Mutations in a 64-residue minibinder against the lysozyme inhibitor LprI-like N-terminal domain-containing protein from Pseudomonadota

Target sequence: MKRLIATIVLLLPLAPLSAYAQKIDCENASSTVEMNFCAEKDFKAADKDLNVAYANAVAFIKERKLDKPYDSASFEEALRVSQRAWLAFRDADCKDLIAQEWSGGTGTAAASLECMTAKTQERTKELKDRYEEH

Starting binder sequence: MTVEEFIETLSALQARLFLRMLRRRLARTPPGSKHSKRRRNLQRYIKATQAQLRRAREAERAAQ

The predicted pose of the binder on its target:
């Protein structure tokens, strides 16, 4: 004997999340909350561009025909070490030092993200200048 | 809080640091009509921050 289970799904009206989640126009950010959101968006874009530039730098190195002890493997390792050192500097300068400058207050997040964006765009330009073909 | 309200809370040091940040962001904003409102807002915040820097410096001198 098969039991028919009728599942009654109570559909609650879903208020549009857009009514609660304010659309943020980064061309017209006017509050500290909006400034922080837009600064984070800009940093995420800069980080994505750096990741692309780094991957292209690795590809350039792998295409080299080089002899030990300066072969492609050792070159790529040197780039990796350089990038790790740069990341550590960026975090110290943009996160830890910025937090001290603002005493962890309201301005900290935007100042930190703007610092990181600027340094990340500079590093991207440097990697592109050094490792992307003219 | 609004960015103008936030600016009015800044010490002289904080206003100087915020002004530097705004100027760097303005310099990174591409020219042309696509970002014209962003540039105008940044310029408005720069002016407000310069005014706050002057006010904060005067207040801090008077407290010495």
């Amino acid at each position: 004997m098969k039991r028919l289970i009728a599942t009654i799904v109570l559909l609650l009206p879903l208020a549009p999340l857009s009514a609660y989640a304010q659309k943020i126009d980064c061309e017209n950010a006017s509050s500290t909350v909006e400034m922080n959101f837009c600064a984070e968006k800009d940093f995420k874009a800069a980080d994505k561009d750096l990741n692309v530039a780094y991957a292209n730098a690795v590809a350039f190195i792998k295409e080299r025909k080089l002899d030990k002890p300066y072969d492609s493997a050792s070159f790529e390792e040197a780039l990796r070490v350089s990038q790790r050192a740069w990341l550590a500097f960026r975090d110290a300068d943009c996160k830890d030092l910025i937090a001290q400058e603002w005493s962890g207050g309201t301005g900290t997040a935007a100042a930190s993200l703007e610092c990181m964006t600027a340094k990340t765009q500079e590093r991207t330009k440097e990697l592109k200048d050094r490792y992307e073909e003219h | 809080m609004t960015v103008e309200e936030f600016i009015e809370t800044l010490s002289a040091l904080q206003a100087r640091l915020f002004l530097r940040m705004l100027r760097r962001r303005l310099a990174r904003t591409p020219p042309g009509s696509k970002h014209s409102k962003r540039r105008r807002n940044l310029q408005r915040y720069i002016k407000a921050t310069q005014a706050q820097l002057r006010r904060a410096r005067e207040a801090e001198r008077a407290a010495q």

All structures and binding effects described here were predicted by computation, and none was measured.

Step 1. The binder mutations p.Arg24Ala and p.Lys37Pro were predicted to preserve affinity relative to the incumbent, the best design so far and here the starting binder. Ala24, in helix 2, gave up the arginine's salt bridge to target Glu122. Pro37, in helix 3, still lay against target Glu27 but no longer against Asn28, which also lost its hydrogen bond from binder Asn41. These contacts appeared dispensable, though neither mutation was kept.

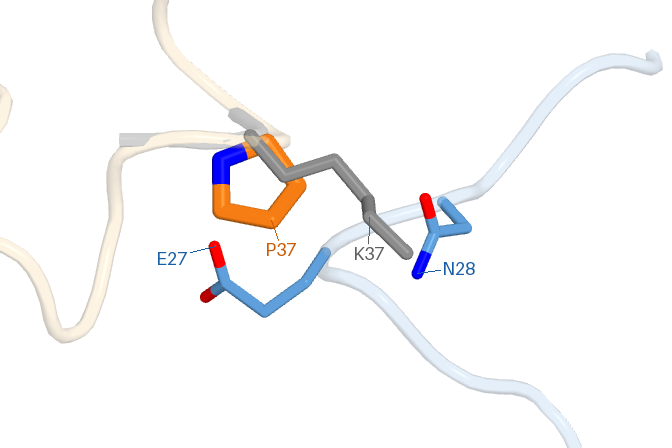
Binder p.Lys37Pro beside target Glu27 and Asn28, with the old side chain in gray, the new one in orange and target residues in blue. Throughout, dashed lines are the polar contacts of just the one model drawn; some don't hold up in repeat predictions, and the text doesn't count them.

Step 2. Together, p.Val3Tyr and p.Lys37Tyr left the binder's predicted hold looser than the incumbent's. Val3, in helix 1, had rested against target Ser30, Ser31 and Met35, with a backbone hydrogen bond to Ser30. The mutant could not be placed reliably on the target. Either aromatic ring may have been too bulky for its site.

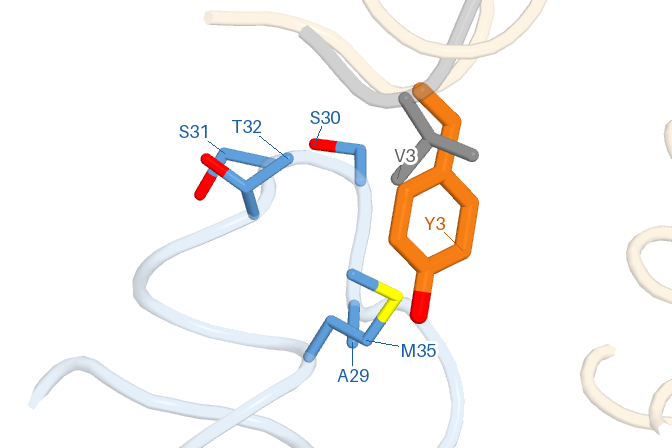
Binder p.Val3Tyr with target Ser30, Ser31 and Met35.

Step 3. With p.Arg25Lys and p.Arg38His, the modelled binder held the target about as firmly. Lys25, in helix 2, retained the positive charge and both salt bridges, to target Asp42 and Glu114. His38, in helix 3, lost the salt bridge to target Glu27 but kept its packing and backbone hydrogen bond there, suggesting that this charge pair contributed little. The incumbent stayed.

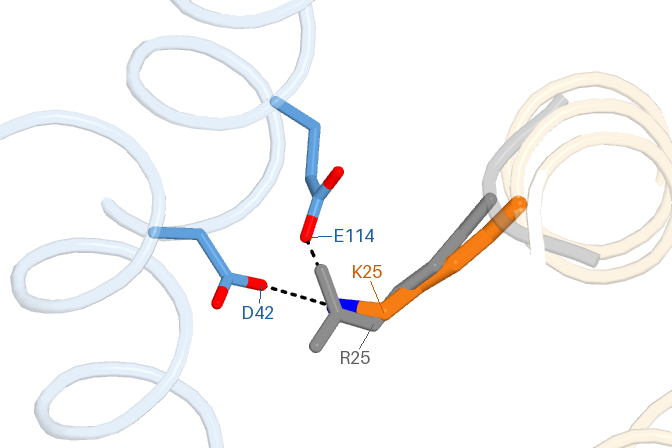
Binder p.Arg25Lys with target Asp42 and Glu114.

Step 4. There was reason to expect that p.Leu17Gln and p.His35Trp made binding weaker. Leu17, in helix 2, had packed against target Glu101, whereas the polar glutamine only grazed Glu101 and Trp102. In the binder loop, Trp35 still touched target Glu27 but lacked the histidine's hydrogen bond to it. Either loss could have accounted for the decline.

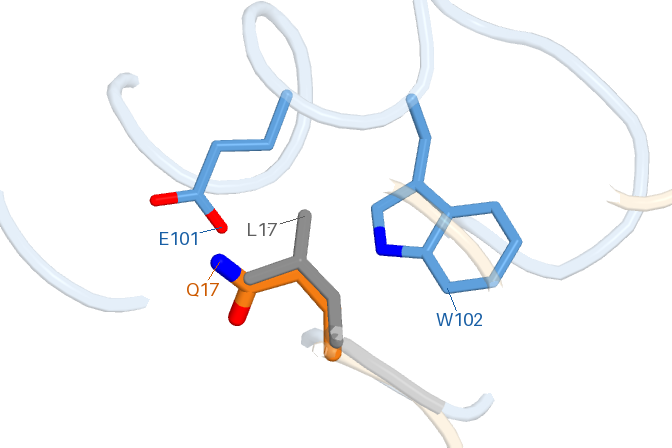
Binder p.Leu17Gln with target Glu101 and Trp102.

Step 5. The pair p.Met1Ser and p.Arg38Leu was predicted to leave affinity about unchanged and was not adopted. Ser1 kept the backbone hydrogen bond to target Thr32, which needs no particular side chain. Leu38, like histidine before it, preserved packing and backbone bonding at target Glu27 without a salt bridge. Binder Arg25 also lost its salt bridge to target Glu114, at no evident net cost.

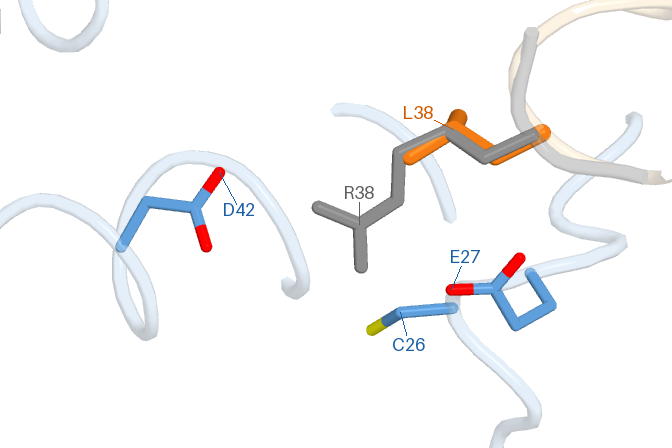
Binder p.Arg38Leu with target Cys26, Glu27 and Asp42.

Step 6. Introducing p.His35Lys and p.Lys37Tyr loosened the computed hold on the target. The original residues had both contacted target Glu27, His35 through a hydrogen bond as well as packing. No trustworthy bound structure emerged, so new contacts could not be assessed. Tyr37 was shared with step 2, which made it a suspect without isolating it.

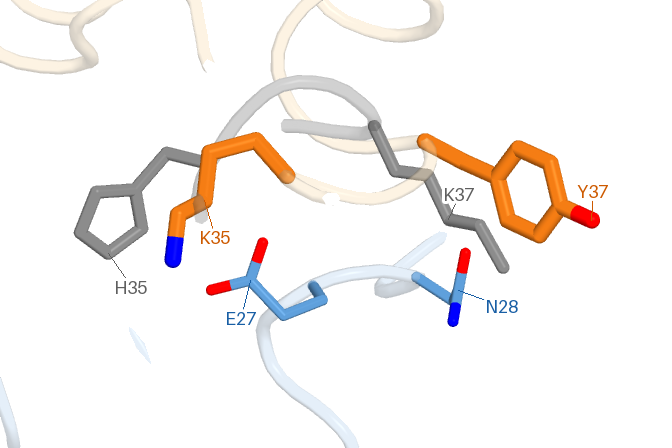
Binder p.Lys37Tyr and p.His35Lys with target Glu27 and Asn28.

Step 7. With p.Arg28Asp and p.Arg38Tyr, the binder was predicted to hold the target less firmly, and its placement was uncertain. Arg28, in helix 2, had formed a salt bridge with target Glu114, so aspartate plausibly turned attraction into repulsion. Position 38 had tolerated histidine and leucine, but the larger tyrosine could also have contributed.

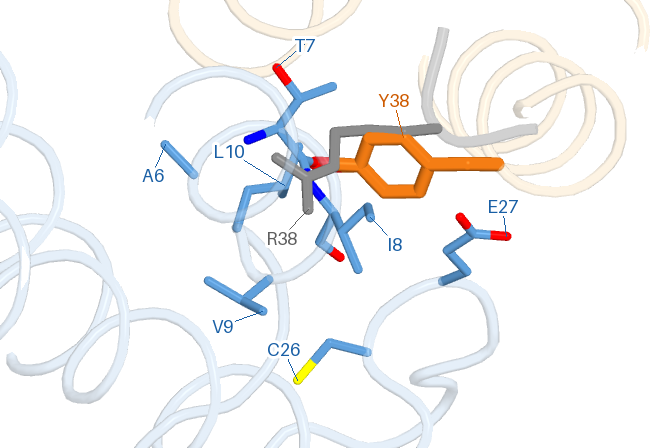
Binder p.Arg38Tyr with target residues including Cys26 and Glu27.

Step 8. Binding was expected to be neither stronger nor weaker with p.Gln14Arg and p.Met21Phe, both in helix 2. Gln14 had simply lain against target Trp102. Arginine did so too, adding hydrogen bonds to Ser103 and to the backbone of Glu101 and Trp102. Phe21 exchanged the methionine's contact with target Ala111 for Met35 and Ala110, while staying against Glu114. The added contacts brought no net gain, and the incumbent remained.

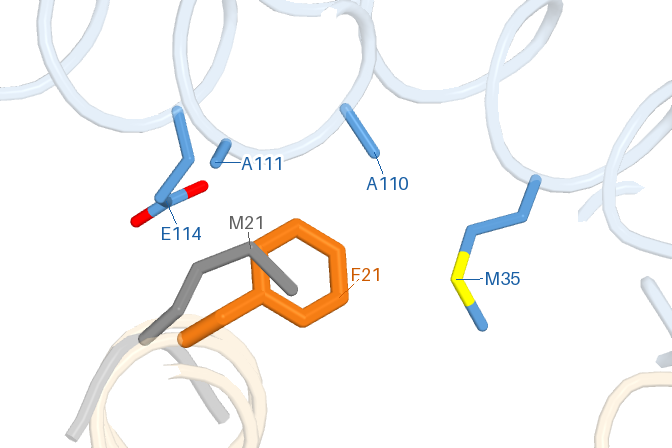
Binder p.Met21Phe with target Met35, Ala110, Ala111 and Glu114.

Step 9. Compared with the incumbent, p.Phe18Arg and p.Lys37Tyr were predicted to reduce affinity sharply. Phe18, in helix 2, had sat against the nonpolar side chains of target Met35 and Trp102, a poor setting for a charge. The mutant's binding geometry was unresolved. Because the decline exceeded those of the earlier Tyr37 designs, losing Phe18 probably added a penalty of its own.

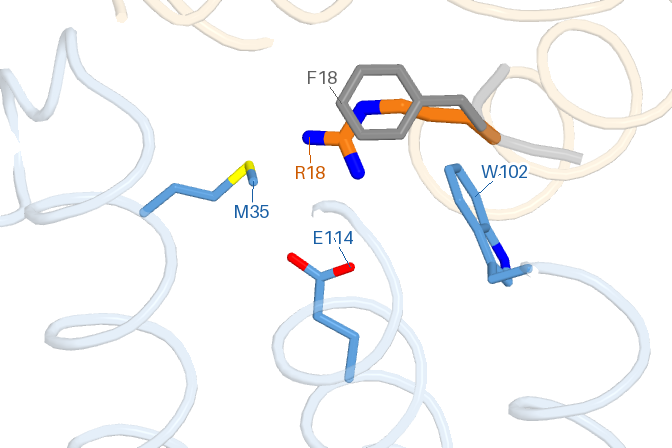
Binder p.Phe18Arg with target Met35, Trp102 and Glu114.

Step 10. The mutations p.Phe6Val and p.Arg24Ile left the predicted hold looser, with no dependable model of the complex. From helix 1, Phe6 had spanned target Thr32, Trp102, Thr106 and Gly107, a surface that valine was probably too small to cover. Since Arg24 had been removed without net harm in step 1, the missing ring was the likelier cause.

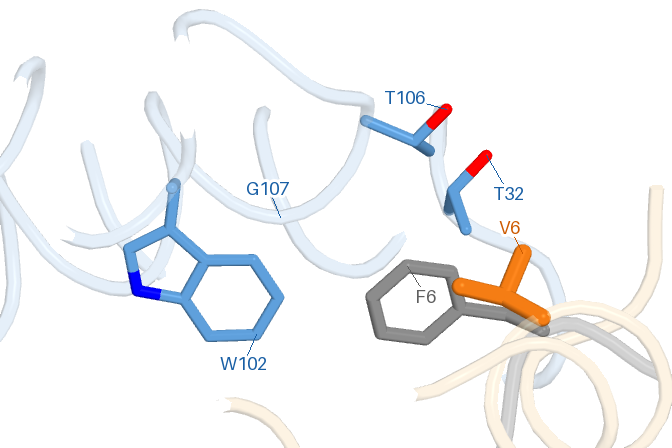
Binder p.Phe6Val with target Thr32, Trp102, Thr106 and Gly107.

Step 11. With p.Val3Ile and p.Gln14Arg, the modelled binder held the target more firmly and became the incumbent. Ile3 kept the valine's contacts with target Ser30, Ser31 and Met35, perhaps filling that site better with its extra carbon. Arg14 again lay on target Trp102 and hydrogen-bonded to Ser103 and the Glu101 backbone, as suits a long side chain with a flat tip rich in donors. The gain could not be assigned to either mutation alone.

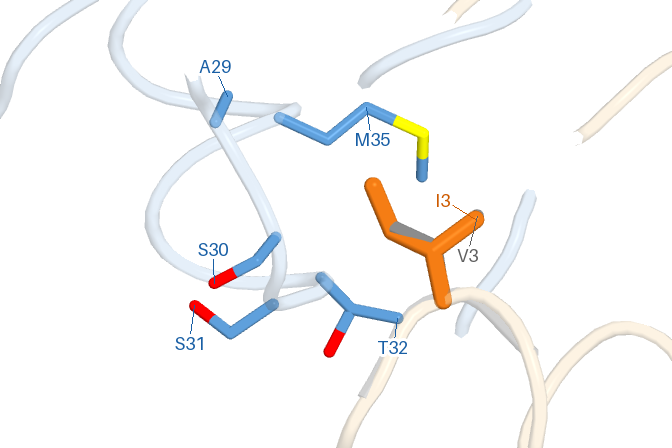
Binder p.Val3Ile with target Ser30, Ser31 and Met35.

Step 12. There was reason to expect weaker binding from p.Leu17Ile and p.Met21Phe. Ile17 touched target Trp102 as well as Glu101. Phe21 added target Met35 to the Ala110, Ala111 and Glu114 contacts that methionine made in the incumbent. The contacts did not explain the decline, although a rigid ring fitting less well than methionine might also have masked a benefit from Arg14 in step 8.

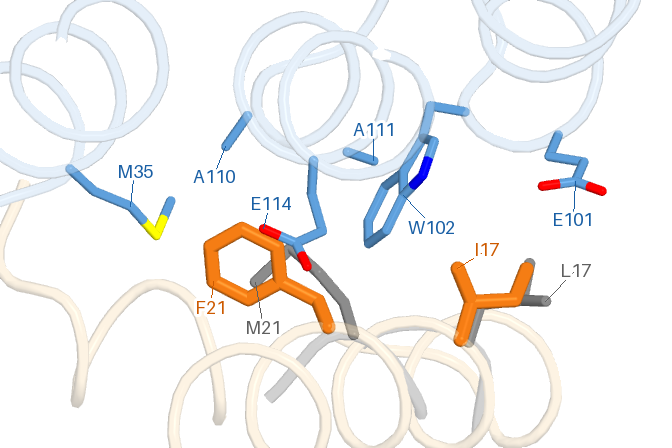
Binder p.Met21Phe and p.Leu17Ile with target Met35, Glu101, Trp102, Ala110, Ala111 and Glu114.

Step 13. The pair p.Met1Gln and p.Leu13Thr was predicted to enhance affinity, and both mutations were carried forward. Gln1 made the same backbone hydrogen bond to target Thr32 as methionine had. Position 13, in helix 2, had no consistent target contact before or after. Both mutations made the binder more polar, but the interface offered no explanation for the gain.

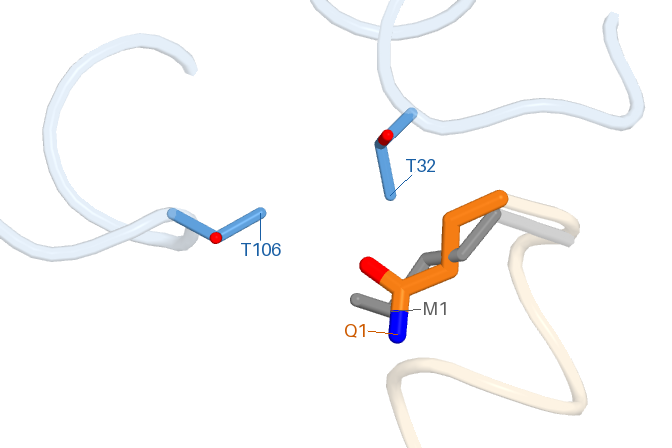
Binder p.Met1Gln with target Thr32 and Thr106.

Step 14. Versus the incumbent, p.Leu17Trp and p.Met21Leu left the computed hold looser. Trp17 extended from target Glu101 onto Trp102, while binder Phe18 lost its contact with that tryptophan. Leu21 touched the same target residues as methionine: Ala110, Ala111 and Glu114. The large indole may have disturbed its neighbour's packing, though an effect of the branched leucine was not excluded.

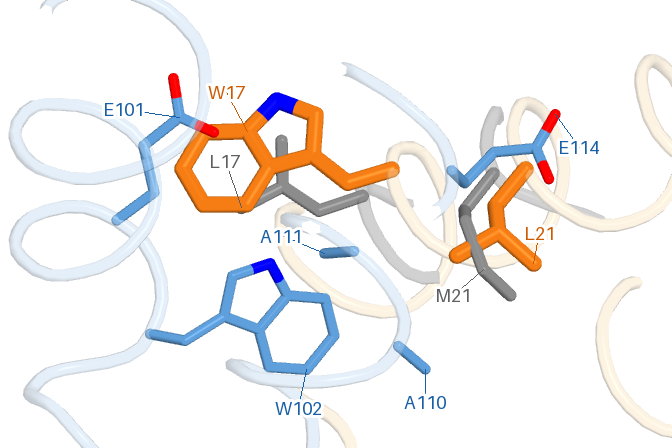
Binder p.Met21Leu and p.Leu17Trp with target Glu101, Trp102, Ala110, Ala111 and Glu114.

Step 15. With p.Arg25Val and p.Lys37Leu, the binder was predicted to hold the target far more firmly and became the incumbent. Val25 surrendered the salt bridges to target Asp42 and Glu114 and scarcely reached the latter. Binder Arg24 now formed a salt bridge with Glu114, and both Arg24 and Arg28 packed against it. Leu37 kept the lysine's contacts with target Glu27 and Asn28, while binder Arg38 lost its salt bridge to Glu27. Relief of crowding among the arginines, or a better nonpolar fit at position 37, may have been responsible.

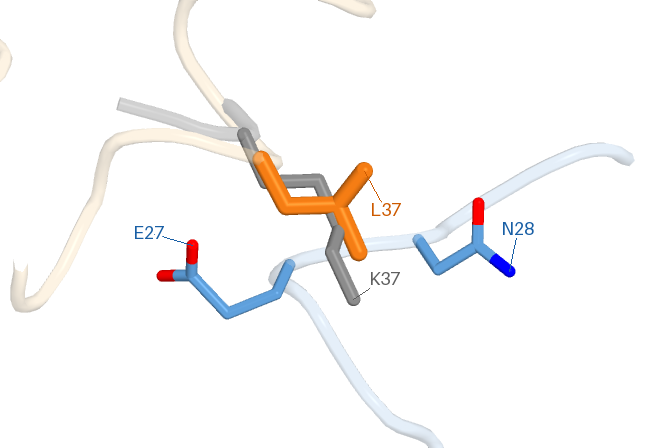
Binder p.Lys37Leu with target Glu27 and Asn28.

Step 16. The mutations p.Arg14Lys and p.Met21Lys were expected to make binding weaker. Lys14 stayed on target Trp102 but lost the hydrogen bonds to Ser103 and the Glu101 backbone, so charge alone did not reproduce the arginine's contacts. Lys21 touched only target Glu114, leaving Ala110 and Ala111, whose methyl groups presumably suited the nonpolar methionine better.

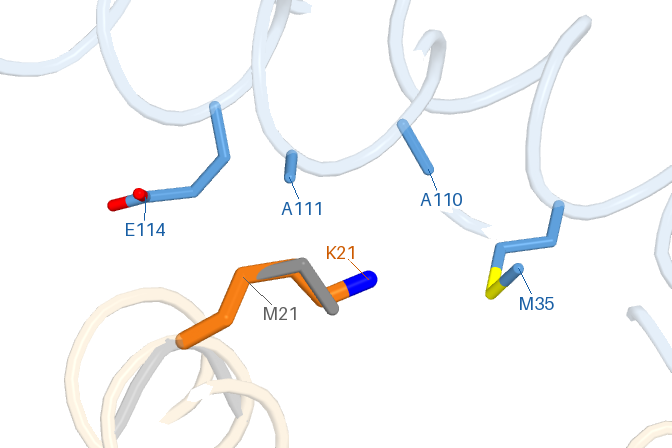
Binder p.Met21Lys with target Ala110, Ala111 and Glu114.

Step 17. Relative to the incumbent, p.Ile3Val and p.Phe6Leu were predicted to reduce affinity. The restored Val3 made the same contacts as isoleucine. Leu6 kept target Thr32 and Thr106 but fell short of Trp102 and Gly107. As in step 10, this suggested that a smaller aliphatic residue could not replace the ring, although the reversion at position 3 may have shared the cost.

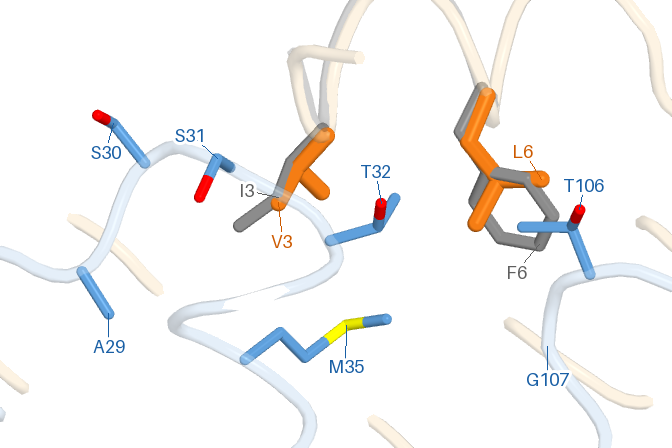
Binder p.Ile3Val and p.Phe6Leu with target Ser30, Ser31, Thr32, Met35, Thr106 and Gly107.

Step 18. Together, p.Arg14Tyr and p.Arg28Trp loosened the modelled hold. Tyr14 retained the packing on target Trp102 and the hydrogen bond to Ser103, but not the bond to the Glu101 backbone. Trp28 lay against target Glu114 and Thr117 without a salt bridge, and binder Phe6 lost touch with target Gly107. Aromatic surface apparently did not repay the lost polar contacts.

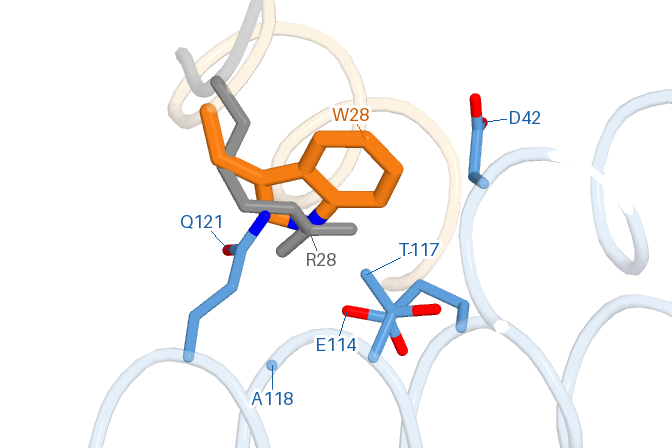
Binder p.Arg28Trp with target Glu114, Thr117 and neighbouring residues.

Step 19. With p.Leu17Glu and p.Arg28Lys, the binder was predicted to hold the target much less firmly. Glu17 placed a negative charge close to target Glu101, where leucine had packed. Lys28, though still positive, lost the salt bridge to target Glu114 and only brushed that residue, Thr117, Ala118 and Gln121. Binder Met21 also lost contact with target Ala111. Repulsion and the missing salt bridge probably compounded each other.

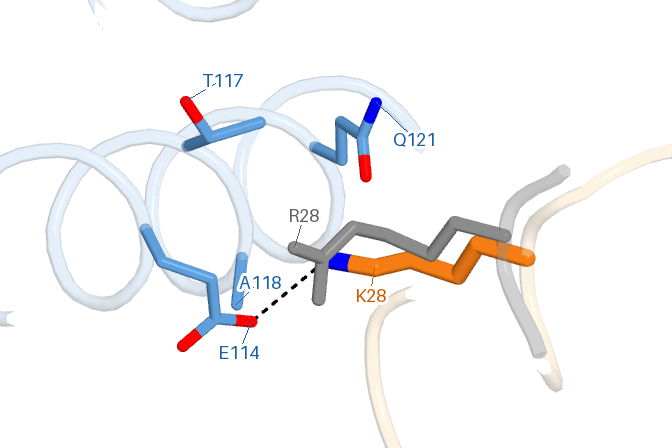
Binder p.Arg28Lys with target Glu114, Thr117, Ala118 and Gln121.

The best design overall was that of step 15, carrying p.Met1Gln, p.Val3Ile, p.Leu13Thr, p.Gln14Arg, p.Arg25Val and p.Lys37Leu. Its interface was modelled with confidence, and it was predicted to bind far more strongly than the starting binder.

Final binder sequence: QTIEEFIETLSATRARLFLRMLRRVLARTPPGSKHSLRRRNLQRYIKATQAQLRRAREAERAAQ

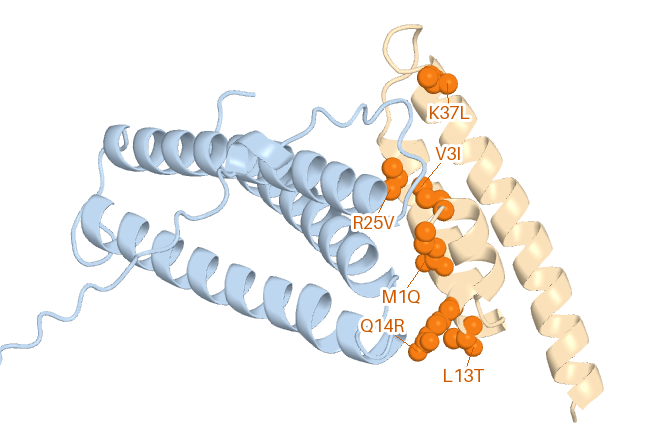
The whole final complex, with the target in pale blue, the binder in pale orange and side chains that differ from the start as orange spheres.

Because mutations came in pairs, the preferences at single positions remained inferences. The predictions favored nonpolar cover for the target surface around Met35 and Trp102: aromatic rings at binder positions 6 and 18, with Ile3 and Leu10 alongside. They also favored binder Leu17 against target Glu101 and the flexible Met21 over target Ala110 and Ala111.

Positive charge was favored at selected sites. Binder Arg14 combined packing on target Trp102 with hydrogen bonds to Ser103 and the Glu101 backbone. Binder Arg24 and Arg28 paired with target Glu114, while a small nonpolar residue sufficed at position 25. The target loop from Glu27 to Ala29 was met by hydrogen bonds from binder His35, Asn41 and Tyr45, packing from Leu37, and the backbone of residue 38. That position tolerated several side chains, although its arginine reached target Asp42 in the final model.

The predictions disfavored designs with acidic residues facing target Glu101 or Glu114, a smaller side chain at binder position 6, a charge at 18 or 21, lysine in place of Arg14 or Arg28, or a bulky aromatic residue at 3, 17 or 37.